# Fitting an antibody to an SRPBCC family protein

The surface this antibody Fv covers, on an SRPBCC family protein from Actinomycetota, spans a largely hydrophobic helical stretch, several strands and nearby loops. All structures and binding effects here come from computer prediction, not measurement.

Target: MSTGSASITIDRPPAEVWAAIADITRMGDWSPECIAGRWVGGATGPAIGATFEGDNVAKLAGRTIKKWTTTSEVTACEPGAVFEFVAEGYTTWRYSFEAAGTGTRVTETFDYTAKGFMGFVYDKVLFRPKAMTKGMQRTLERVKAGLEHP

Starting binder: VH: QVQLVQSGAEVKKPGSSVKVSCKASGGISDSLIIGWVRQAPGQGLEWVGSVLVAYNKANYARKFQGRVTITADKSSNIAYMELTSLRFEDTAVYYCARALLIIDEGSGVLRLSGLDVWGQGTTVTVSS VL: QSALTQPPSASGSPGQSVTISCTGTYNDVERLGSVSWYQQHAGKVPKLMIFEVDIRPSGVPDRFSGSKSGNTASLTVSGLQAEDEADYYCSSYLIDEEEFVFGGGTKLTVL

Predicted starting complex, target first:
Amino acid sequence: MSTGSASITIDRPPAEVWAAIADITRMGDWSPECIAGRWVGGATGPAIGATFEGDNVAKLAGRTIKKWTTTSEVTACEPGAVFEFVAEGYTTWRYSFEAAGTGTRVTETFDYTAKGFMGFVYDKVLFRPKAMTKGMQRTLERVKAGLEHP
Amino acid sequence: QVQLVQSGAEVKKPGSSVKVSCKASGGISDSLIIGWVRQAPGQGLEWVGSVLVAYNKANYARKFQGRVTITADKSSNIAYMELTSLRFEDTAVYYCARALLIIDEGSGVLRLSGLDVWGQGTTVTVSS
Amino acid sequence: QSALTQPPSASGSPGQSVTISCTGTYNDVERLGSVSWYQQHAGKVPKLMIFEVDIRPSGVPDRFSGSKSGNTASLTVSGLQAEDEADYYCSSYLIDEEEFVFGGGTKLTVL
């Protein structure tokens, strides 16, 4: 199992920060790699079992080759506290929210259990846990900026 | 540009083994993955397995598990496929090919995709 | 266990369009969209024509195009030319099994 974590403090209440992150239709505002998000399969918002699509970039040798649509399922959803989903049944993304004075400490984590050959390539050759951690930090910084300076 | 050059044709007896080589040259990276595909006369393409050359880390199609060994020498960028206990049915052209590695940045999903560079093929004939 | 099903043959006249299908038995083609297409002339090595459903490698004419709908991928050859007569194979990477699977092939005849 490979994991990574990033944290940031945002000067807004936990419920407000949670609502911004759990609204996956705003993914394009935060993620440099995700262009758009949309609820599918009859879902209209965050709830356990709700599914959503994300339009992302797919890369070959570091170059973007196309926009790619992935499907995710929400697996934890507690307003003001947690939002978690599994992308393509592979990577679990989790956001936790803790009050920090008048603001919120947001922790984003990922984990995946891709074993065998591709797990080796992922961890050892591509150094993906470090790269994903940097991407998570960047995403959290954009959420912070967007919420604190609307 | 990456080029793949394979060893020459082989004629083998049933029960013996064969080892085919595939030398990669050109812009080689640590992420080079060489796959092996075979094609029996008049038949389609069949996946055998692959190797991550820089780390000599192999993966095998379930059909070939136990009879095939795929290795690589990182210093020379040569991949090898060895098939043992040869039967008449193993008569085929054996190709090596580079597999493309696709990264979905948003989901974190990683996959192999097309085989974009092919070796010329090595004919292995199993004959008594 | 999934398999890719292709028609064994297809044909068309010069200048026409021909579409070759590739259907998975589970959600192989629908999941992740890693379908590739190969052209093989008699006695020659396979050549990658399309990867990632619809991307042409450099040097492949734009009359070759790929698409996907549900669990069926398609290769379309427009403006059919005599040199397009070949065998065509689809392929998909099975993420969980960590293997490629190939379709049985389609012999394209130019009439």

Numbering is sequential along each chain. Binder residues are marked heavy or light, and unmarked residues belong to the target. Each variant is made from, and compared with, the best design so far, called the template.

## Heavy Leu101 to Phe, light Ile55 to Phe

Problem: What happens to binding when heavy Leu101 and light Ile55 both become Phe?

Solution: It likely goes down. In the template, heavy Leu101 rests against Val121 and Leu126, and light Ile55 against Ile65 and Lys66. The rings may be too bulky, but the variant cannot be placed reliably enough to tell.

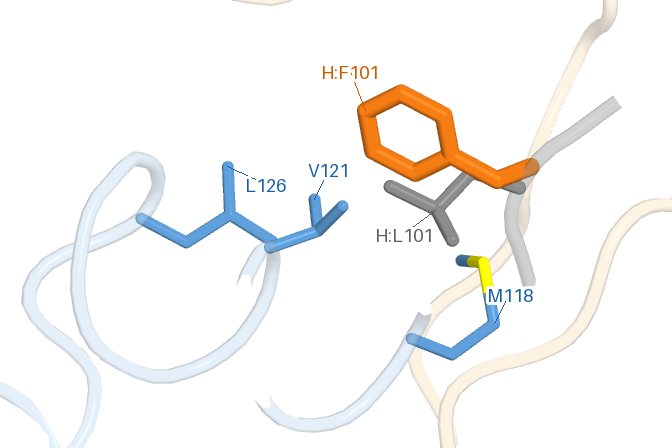
Heavy Leu101 to Phe, with the old side chain gray, the new one orange, and target Met118, Val121 and Leu126 blue. Here and below, any dashes link polar atoms that lie close in one sampled model; only those that persist from model to model count as bonds in the text.

## Heavy Lys57 to Arg, heavy Gly106 to Gln

Problem: True or false: compared with the template, heavy Lys57 to Arg with heavy Gly106 to Gln changes binding very little.

Solution: False; predicted binding deteriorates. Heavy Lys57 lies on Phe117 and Phe120, while heavy Gly106 grazes Asn56, Val57 and Trp93. Losing glycine could restrict the CDR-H3 loop, though the variant's contacts are uncertain.

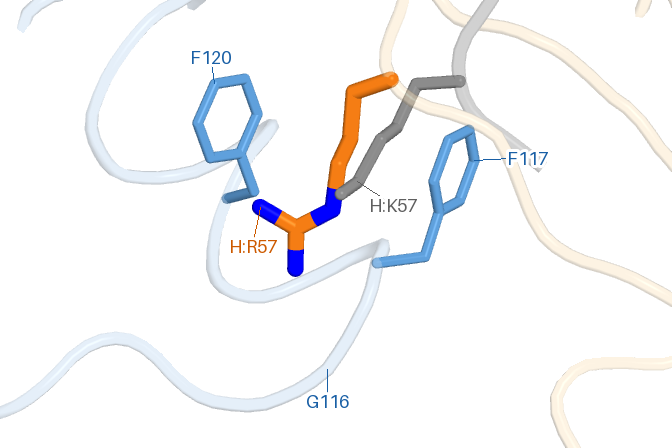
Heavy Lys57 to Arg, with target Phe117 and Phe120.

## Heavy Ser107 to Trp, light Glu98 to Asp

Problem: Would heavy Ser107 to Trp with light Glu98 to Asp likely compromise the binder's hold?

Solution: Unlikely; the predicted hold tightens, and both mutations enter the template. Heavy Ser107 touches Thr70, whereas Trp reaches Cys34, Phe52, Asn56 and Phe85, and its backbone hydrogen bond moves from Thr91 to Trp93. Light Asp98 keeps the hydrogen bond to the Phe117 backbone but loses the one to Met118. Burying the large ring plausibly drives the gain, although neither mutation is tested alone.

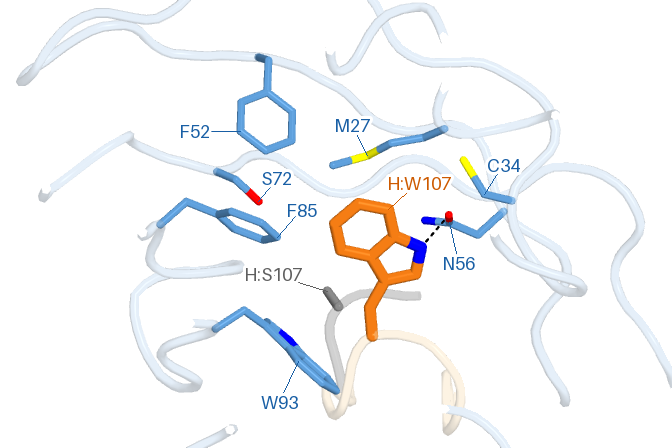
Heavy Ser107 to Trp, with target Cys34, Phe52, Asn56, Phe85 and Trp93.

## Heavy Ser31 to Val, heavy Arg111 to Leu

Problem: Can you tell how binding shifts, if at all, with heavy Ser31 to Val and heavy Arg111 to Leu?

Solution: It is predicted to shift sharply downward. In the template, heavy Ser31 touches Val125, and heavy Arg111 lies against Trp68 while forming a salt bridge with Glu88. Leucine cannot pair with that charge, a possible cause, but no dependable structure emerges.

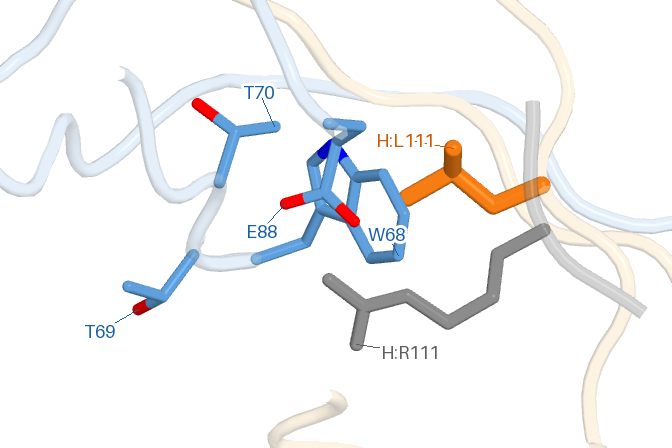
Heavy Arg111 to Leu, overlaid on the template's pose, with target Trp68 and Glu88.

## Heavy Arg111 to Leu, light Asp98 to Tyr

Problem: What happens to binding when heavy Arg111 to Leu comes with light Asp98 to Tyr?

Solution: It is expected to fall steeply. The variant gives up the charge facing Glu88 and the small carboxylate bonded to the Phe117 backbone. Either loss could matter, and where the replacements sit is unresolved.

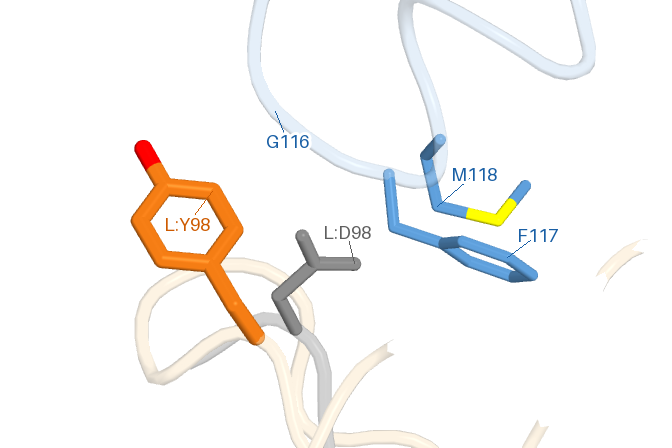
Light Asp98 to Tyr, overlaid on the template's pose, with target Gly116, Phe117 and Met118.

## Heavy Gly108 to Thr, heavy Arg111 to Ser

Problem: True or false: heavy Gly108 to Thr with heavy Arg111 to Ser changes binding very little.

Solution: False; modelled binding deteriorates greatly. Heavy Thr108 loses glycine's backbone hydrogen bond to Thr91 and only brushes Leu126, while heavy Ser111 holds neither Trp68 nor Glu88. The binder moves, breaking the backbone pairing of heavy Ile103 with Lys59, which suggests the loop has lost an anchor.

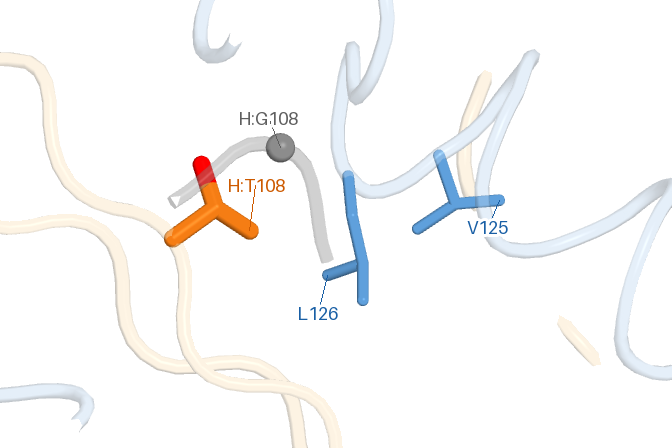
Heavy Gly108 to Thr, with the old binder overlaid on the new pose, beside target Val125 and Leu126.

## Heavy Arg111 to Tyr

Problem: Would heavy Arg111 to Tyr alone likely compromise the hold?

Solution: Yes, severely, according to the prediction. Tyrosine could in principle stack on Trp68, but cannot replace the salt bridge to Glu88. Although the variant's placement is uncertain, this single mutation suggests that losing arginine also contributes to the preceding three declines.

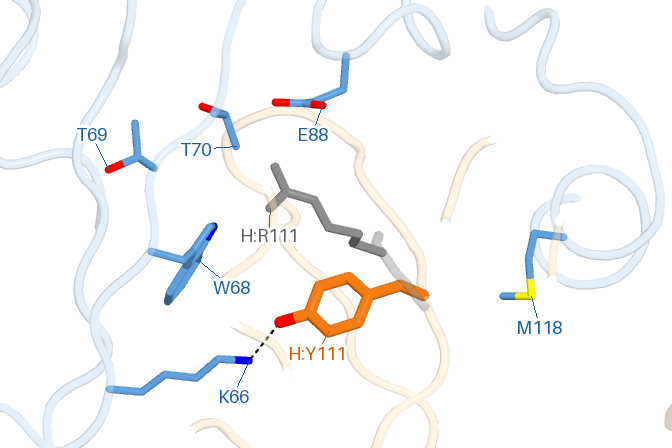
Heavy Arg111 to Tyr, with target Lys66, Trp68 and Glu88.

## Heavy Leu101 to Pro, light Phe51 to Tyr

Problem: How does binding shift, if at all, with heavy Leu101 to Pro and light Phe51 to Tyr?

Solution: Computed binding shifts far downward. Heavy Leu101 meets Val121 and Val125 in this template, and light Phe51, in the framework, meets Leu60. Proline may distort the loop, or the added hydroxyl may suit its greasy neighbour poorly; there is no trustworthy structure to decide.

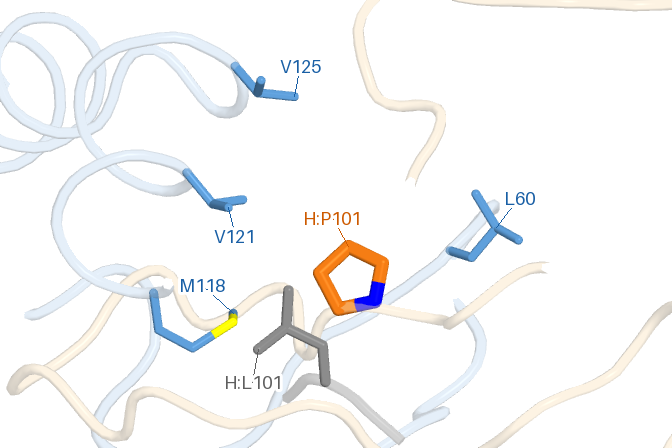
Heavy Leu101 to Pro, with target Leu60, Val121 and Val125.

## Heavy Gly108 to Lys

Problem: What happens to binding in the heavy Gly108 to Lys variant?

Solution: It is predicted to go up, and the mutation joins the template. The backbone hydrogen bond to Thr91 survives, while the new side chain runs along Trp93, Phe110 and Phe127 and bonds to the Met132 backbone. Lysine seems to fit because it offers aromatic rings a hydrocarbon stem and ends in a hydrogen bond donor.

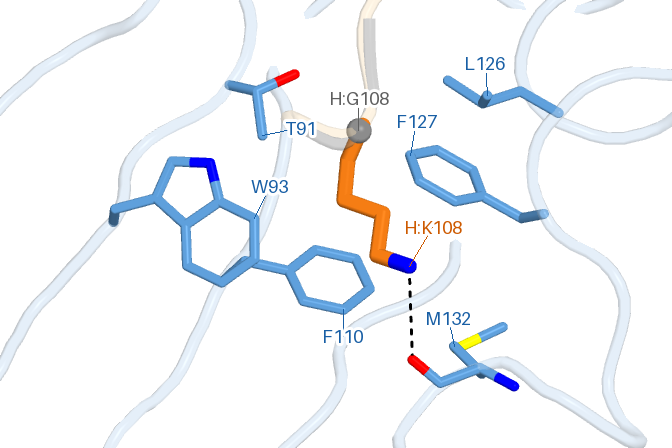
Heavy Gly108 to Lys, with target Thr91, Trp93, Phe110, Phe127 and Met132.

## Heavy Leu110 to Ile, light Ile95 to Val

Problem: True or false: heavy Leu110 to Ile with light Ile95 to Val changes binding very little.

Solution: False; expected binding deteriorates. Heavy Ile110 keeps leucine's contacts with Val121, Tyr122 and Leu126 and adds Val125, and light residue 95 still touches Tyr90. These contacts do not explain the decline. Elsewhere, heavy Ile33 and heavy Leu52 lose Val121, perhaps reflecting a poorer fit against the helix.

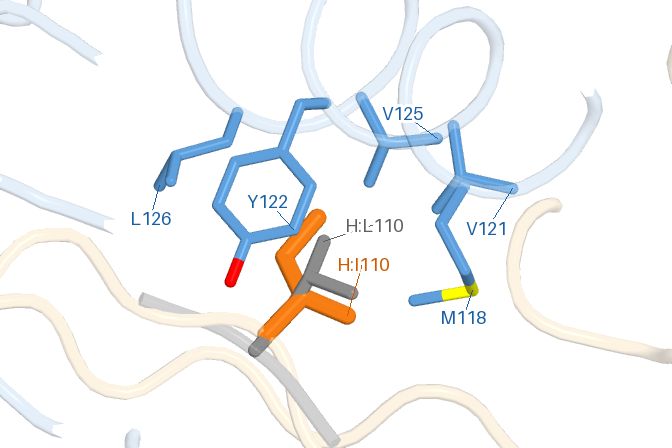
Heavy Leu110 to Ile, with target Val121, Tyr122, Val125 and Leu126.

## Heavy Ala58 to Leu

Problem: Would heavy Ala58 to Leu likely compromise the hold?

Solution: Yes, the predicted hold weakens greatly. Heavy Ala58, in CDR-H2, scarcely reaches Phe117, so direct contact explains little. Both its neighbours lean on that ring, and leucine might displace them, but the variant's arrangement is unclear.

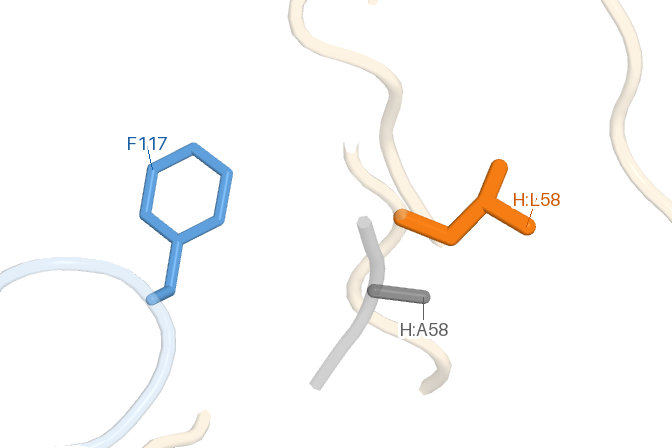
Heavy Ala58 to Leu, with target Phe117.

## Heavy Leu110 to Ser

Problem: Could you say how binding shifts, if at all, with heavy Leu110 to Ser?

Solution: Modelled binding shifts steeply downward. Serine still touches Tyr122, but the backbone hydrogen bond to it disappears, as does packing against Val121 and Leu126. A small polar group probably leaves this hydrophobic patch poorly filled.

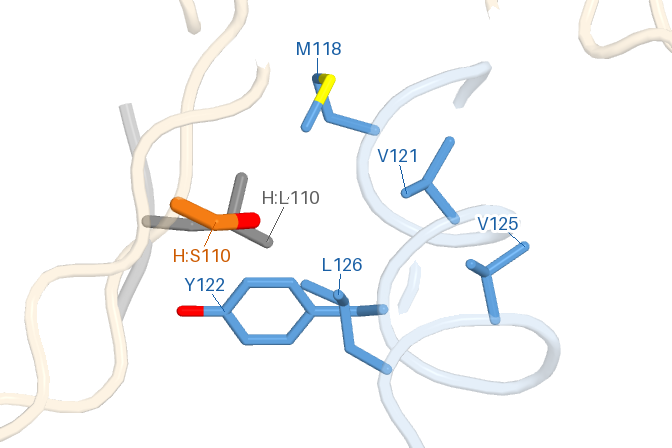
Heavy Leu110 to Ser, with target Val121, Tyr122 and Leu126.

## Heavy Asn59 to Met, heavy Lys108 to Arg

Problem: What happens to binding with heavy Asn59 to Met and heavy Lys108 to Arg?

Solution: It is expected to go down. Heavy residue 59 touches Phe117 either way. Heavy Arg108 keeps lysine's hydrogen bonds, trades packing on Phe127 for Met132, and adds a salt bridge to Glu33. The contacts reveal no clear cause, and an extra salt bridge evidently does not guarantee improvement.

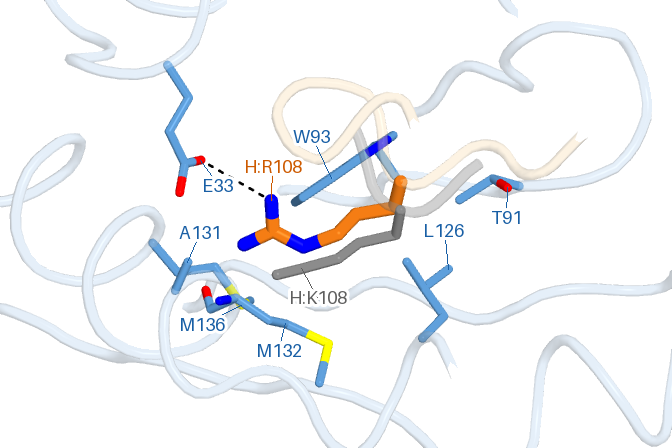
Heavy Lys108 to Arg, with target Glu33, Thr91, Trp93 and Met132.

## Heavy Asp104 to Pro, heavy Gly106 to Phe

Problem: True or false: heavy Asp104 to Pro with heavy Gly106 to Phe changes binding very little.

Solution: False; computed binding deteriorates sharply. Proline loses aspartate's hydrogen bond to Asn56 and its contact with Trp68. Phenylalanine reaches Pro32, Glu33 and Gly135, where glycine only skims Glu33 and Trp93, but the binder moves and backbone hydrogen bonds to Lys59 and Trp93 break. Both mutations restrict backbone freedom, so the loop may lose its shape.

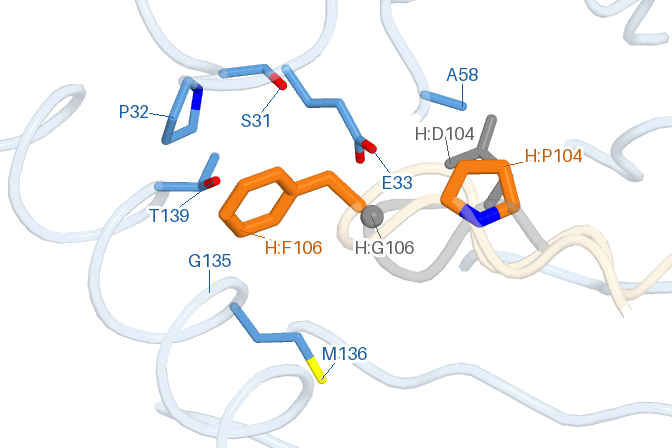
Heavy Gly106 to Phe and heavy Asp104 to Pro, with target Pro32, Glu33, Ala58 and Gly135.

## Heavy Ile103 to Phe, light Phe51 to Pro

Problem: Would heavy Ile103 to Phe with light Phe51 to Pro likely compromise the hold?

Solution: Unlikely; the predicted hold tightens greatly, and both mutations are carried forward. Heavy Phe103 preserves the backbone pairing with Lys59 and meets Leu126 instead of Val125. Light Pro51 lets go of Leu60, while heavy Tyr55 gains a hydrogen bond to the Lys124 backbone and heavy Asp104 reaches Thr70. The interface may settle better overall, but neither mutation can be credited alone.

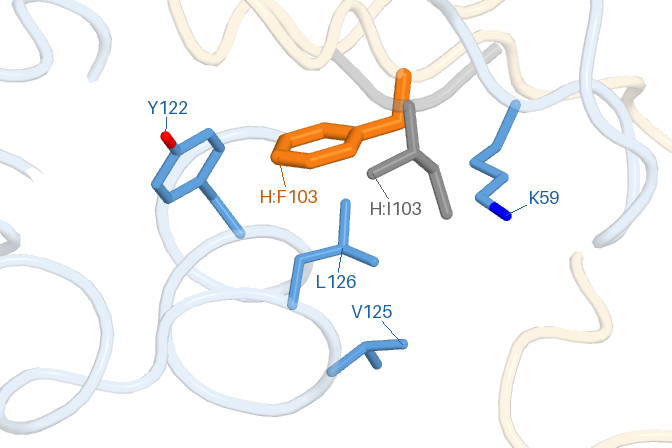
Heavy Ile103 to Phe, with target Lys59, Val125 and Leu126.

## Heavy Asp104 to Tyr, light Tyr93 to Asp

Problem: Can you tell how binding shifts, if at all, with heavy Asp104 to Tyr and light Tyr93 to Asp?

Solution: It is predicted to shift downward. Heavy Tyr104 keeps Trp68 but loses Thr70 and the hydrogen bond to Asn56. Light residue 93 leaves Met118 and bonds to Tyr90. Heavy Phe103 also loses its pairing with Lys59, so a loosened loop may outweigh the new contacts.

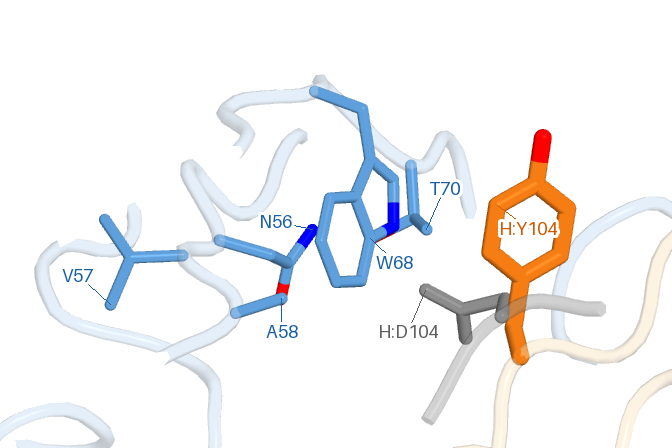
Heavy Asp104 to Tyr, with target Asn56, Trp68 and Thr70.

## What this target wants

The best design, predicted to bind far better than the start, carries heavy Ile103 to Phe, heavy Ser107 to Trp, heavy Gly108 to Lys, light Phe51 to Pro and light Glu98 to Asp.

Final binder: VH: QVQLVQSGAEVKKPGSSVKVSCKASGGISDSLIIGWVRQAPGQGLEWVGSVLVAYNKANYARKFQGRVTITADKSSNIAYMELTSLRFEDTAVYYCARALLIFDEGWKVLRLSGLDVWGQGTTVTVSS VL: QSALTQPPSASGSPGQSVTISCTGTYNDVERLGSVSWYQQHAGKVPKLMIPEVDIRPSGVPDRFSGSKSGNTASLTVSGLQAEDEADYYCSSYLIDEDEFVFGGGTKLTVL

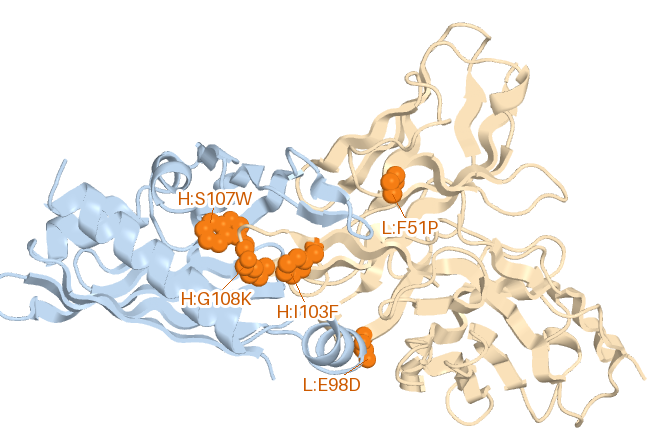
The final complex, with the target pale blue, the binder pale orange and the mutated side chains as orange spheres.

The predictions favor an interface carried by CDR-H3. They prefer a large aromatic at heavy 107 against Met27, Cys34 and Phe85, and another at heavy 103 against Leu126, though each arrives with a second mutation. Single mutations support lysine at heavy 108 along Trp93 and Phe110, hydrophobic leucine at heavy 110 on the helix, and arginine at heavy 111 beside Trp68 and Glu88. Around this core, the favored design keeps heavy Asp104 bonded to Asn56, CDR-H2 over Phe117 and Phe120, and a small acid at light 98.

The predictions disfavor replacing heavy Arg111, making heavy Leu110 small and polar, or crowding heavy Ala58 with leucine. Paired mutations also caution against replacing heavy Leu101, heavy Asp104 or heavy Gly106, and against gaining side-chain contacts at the cost of the backbone pairing with Lys59.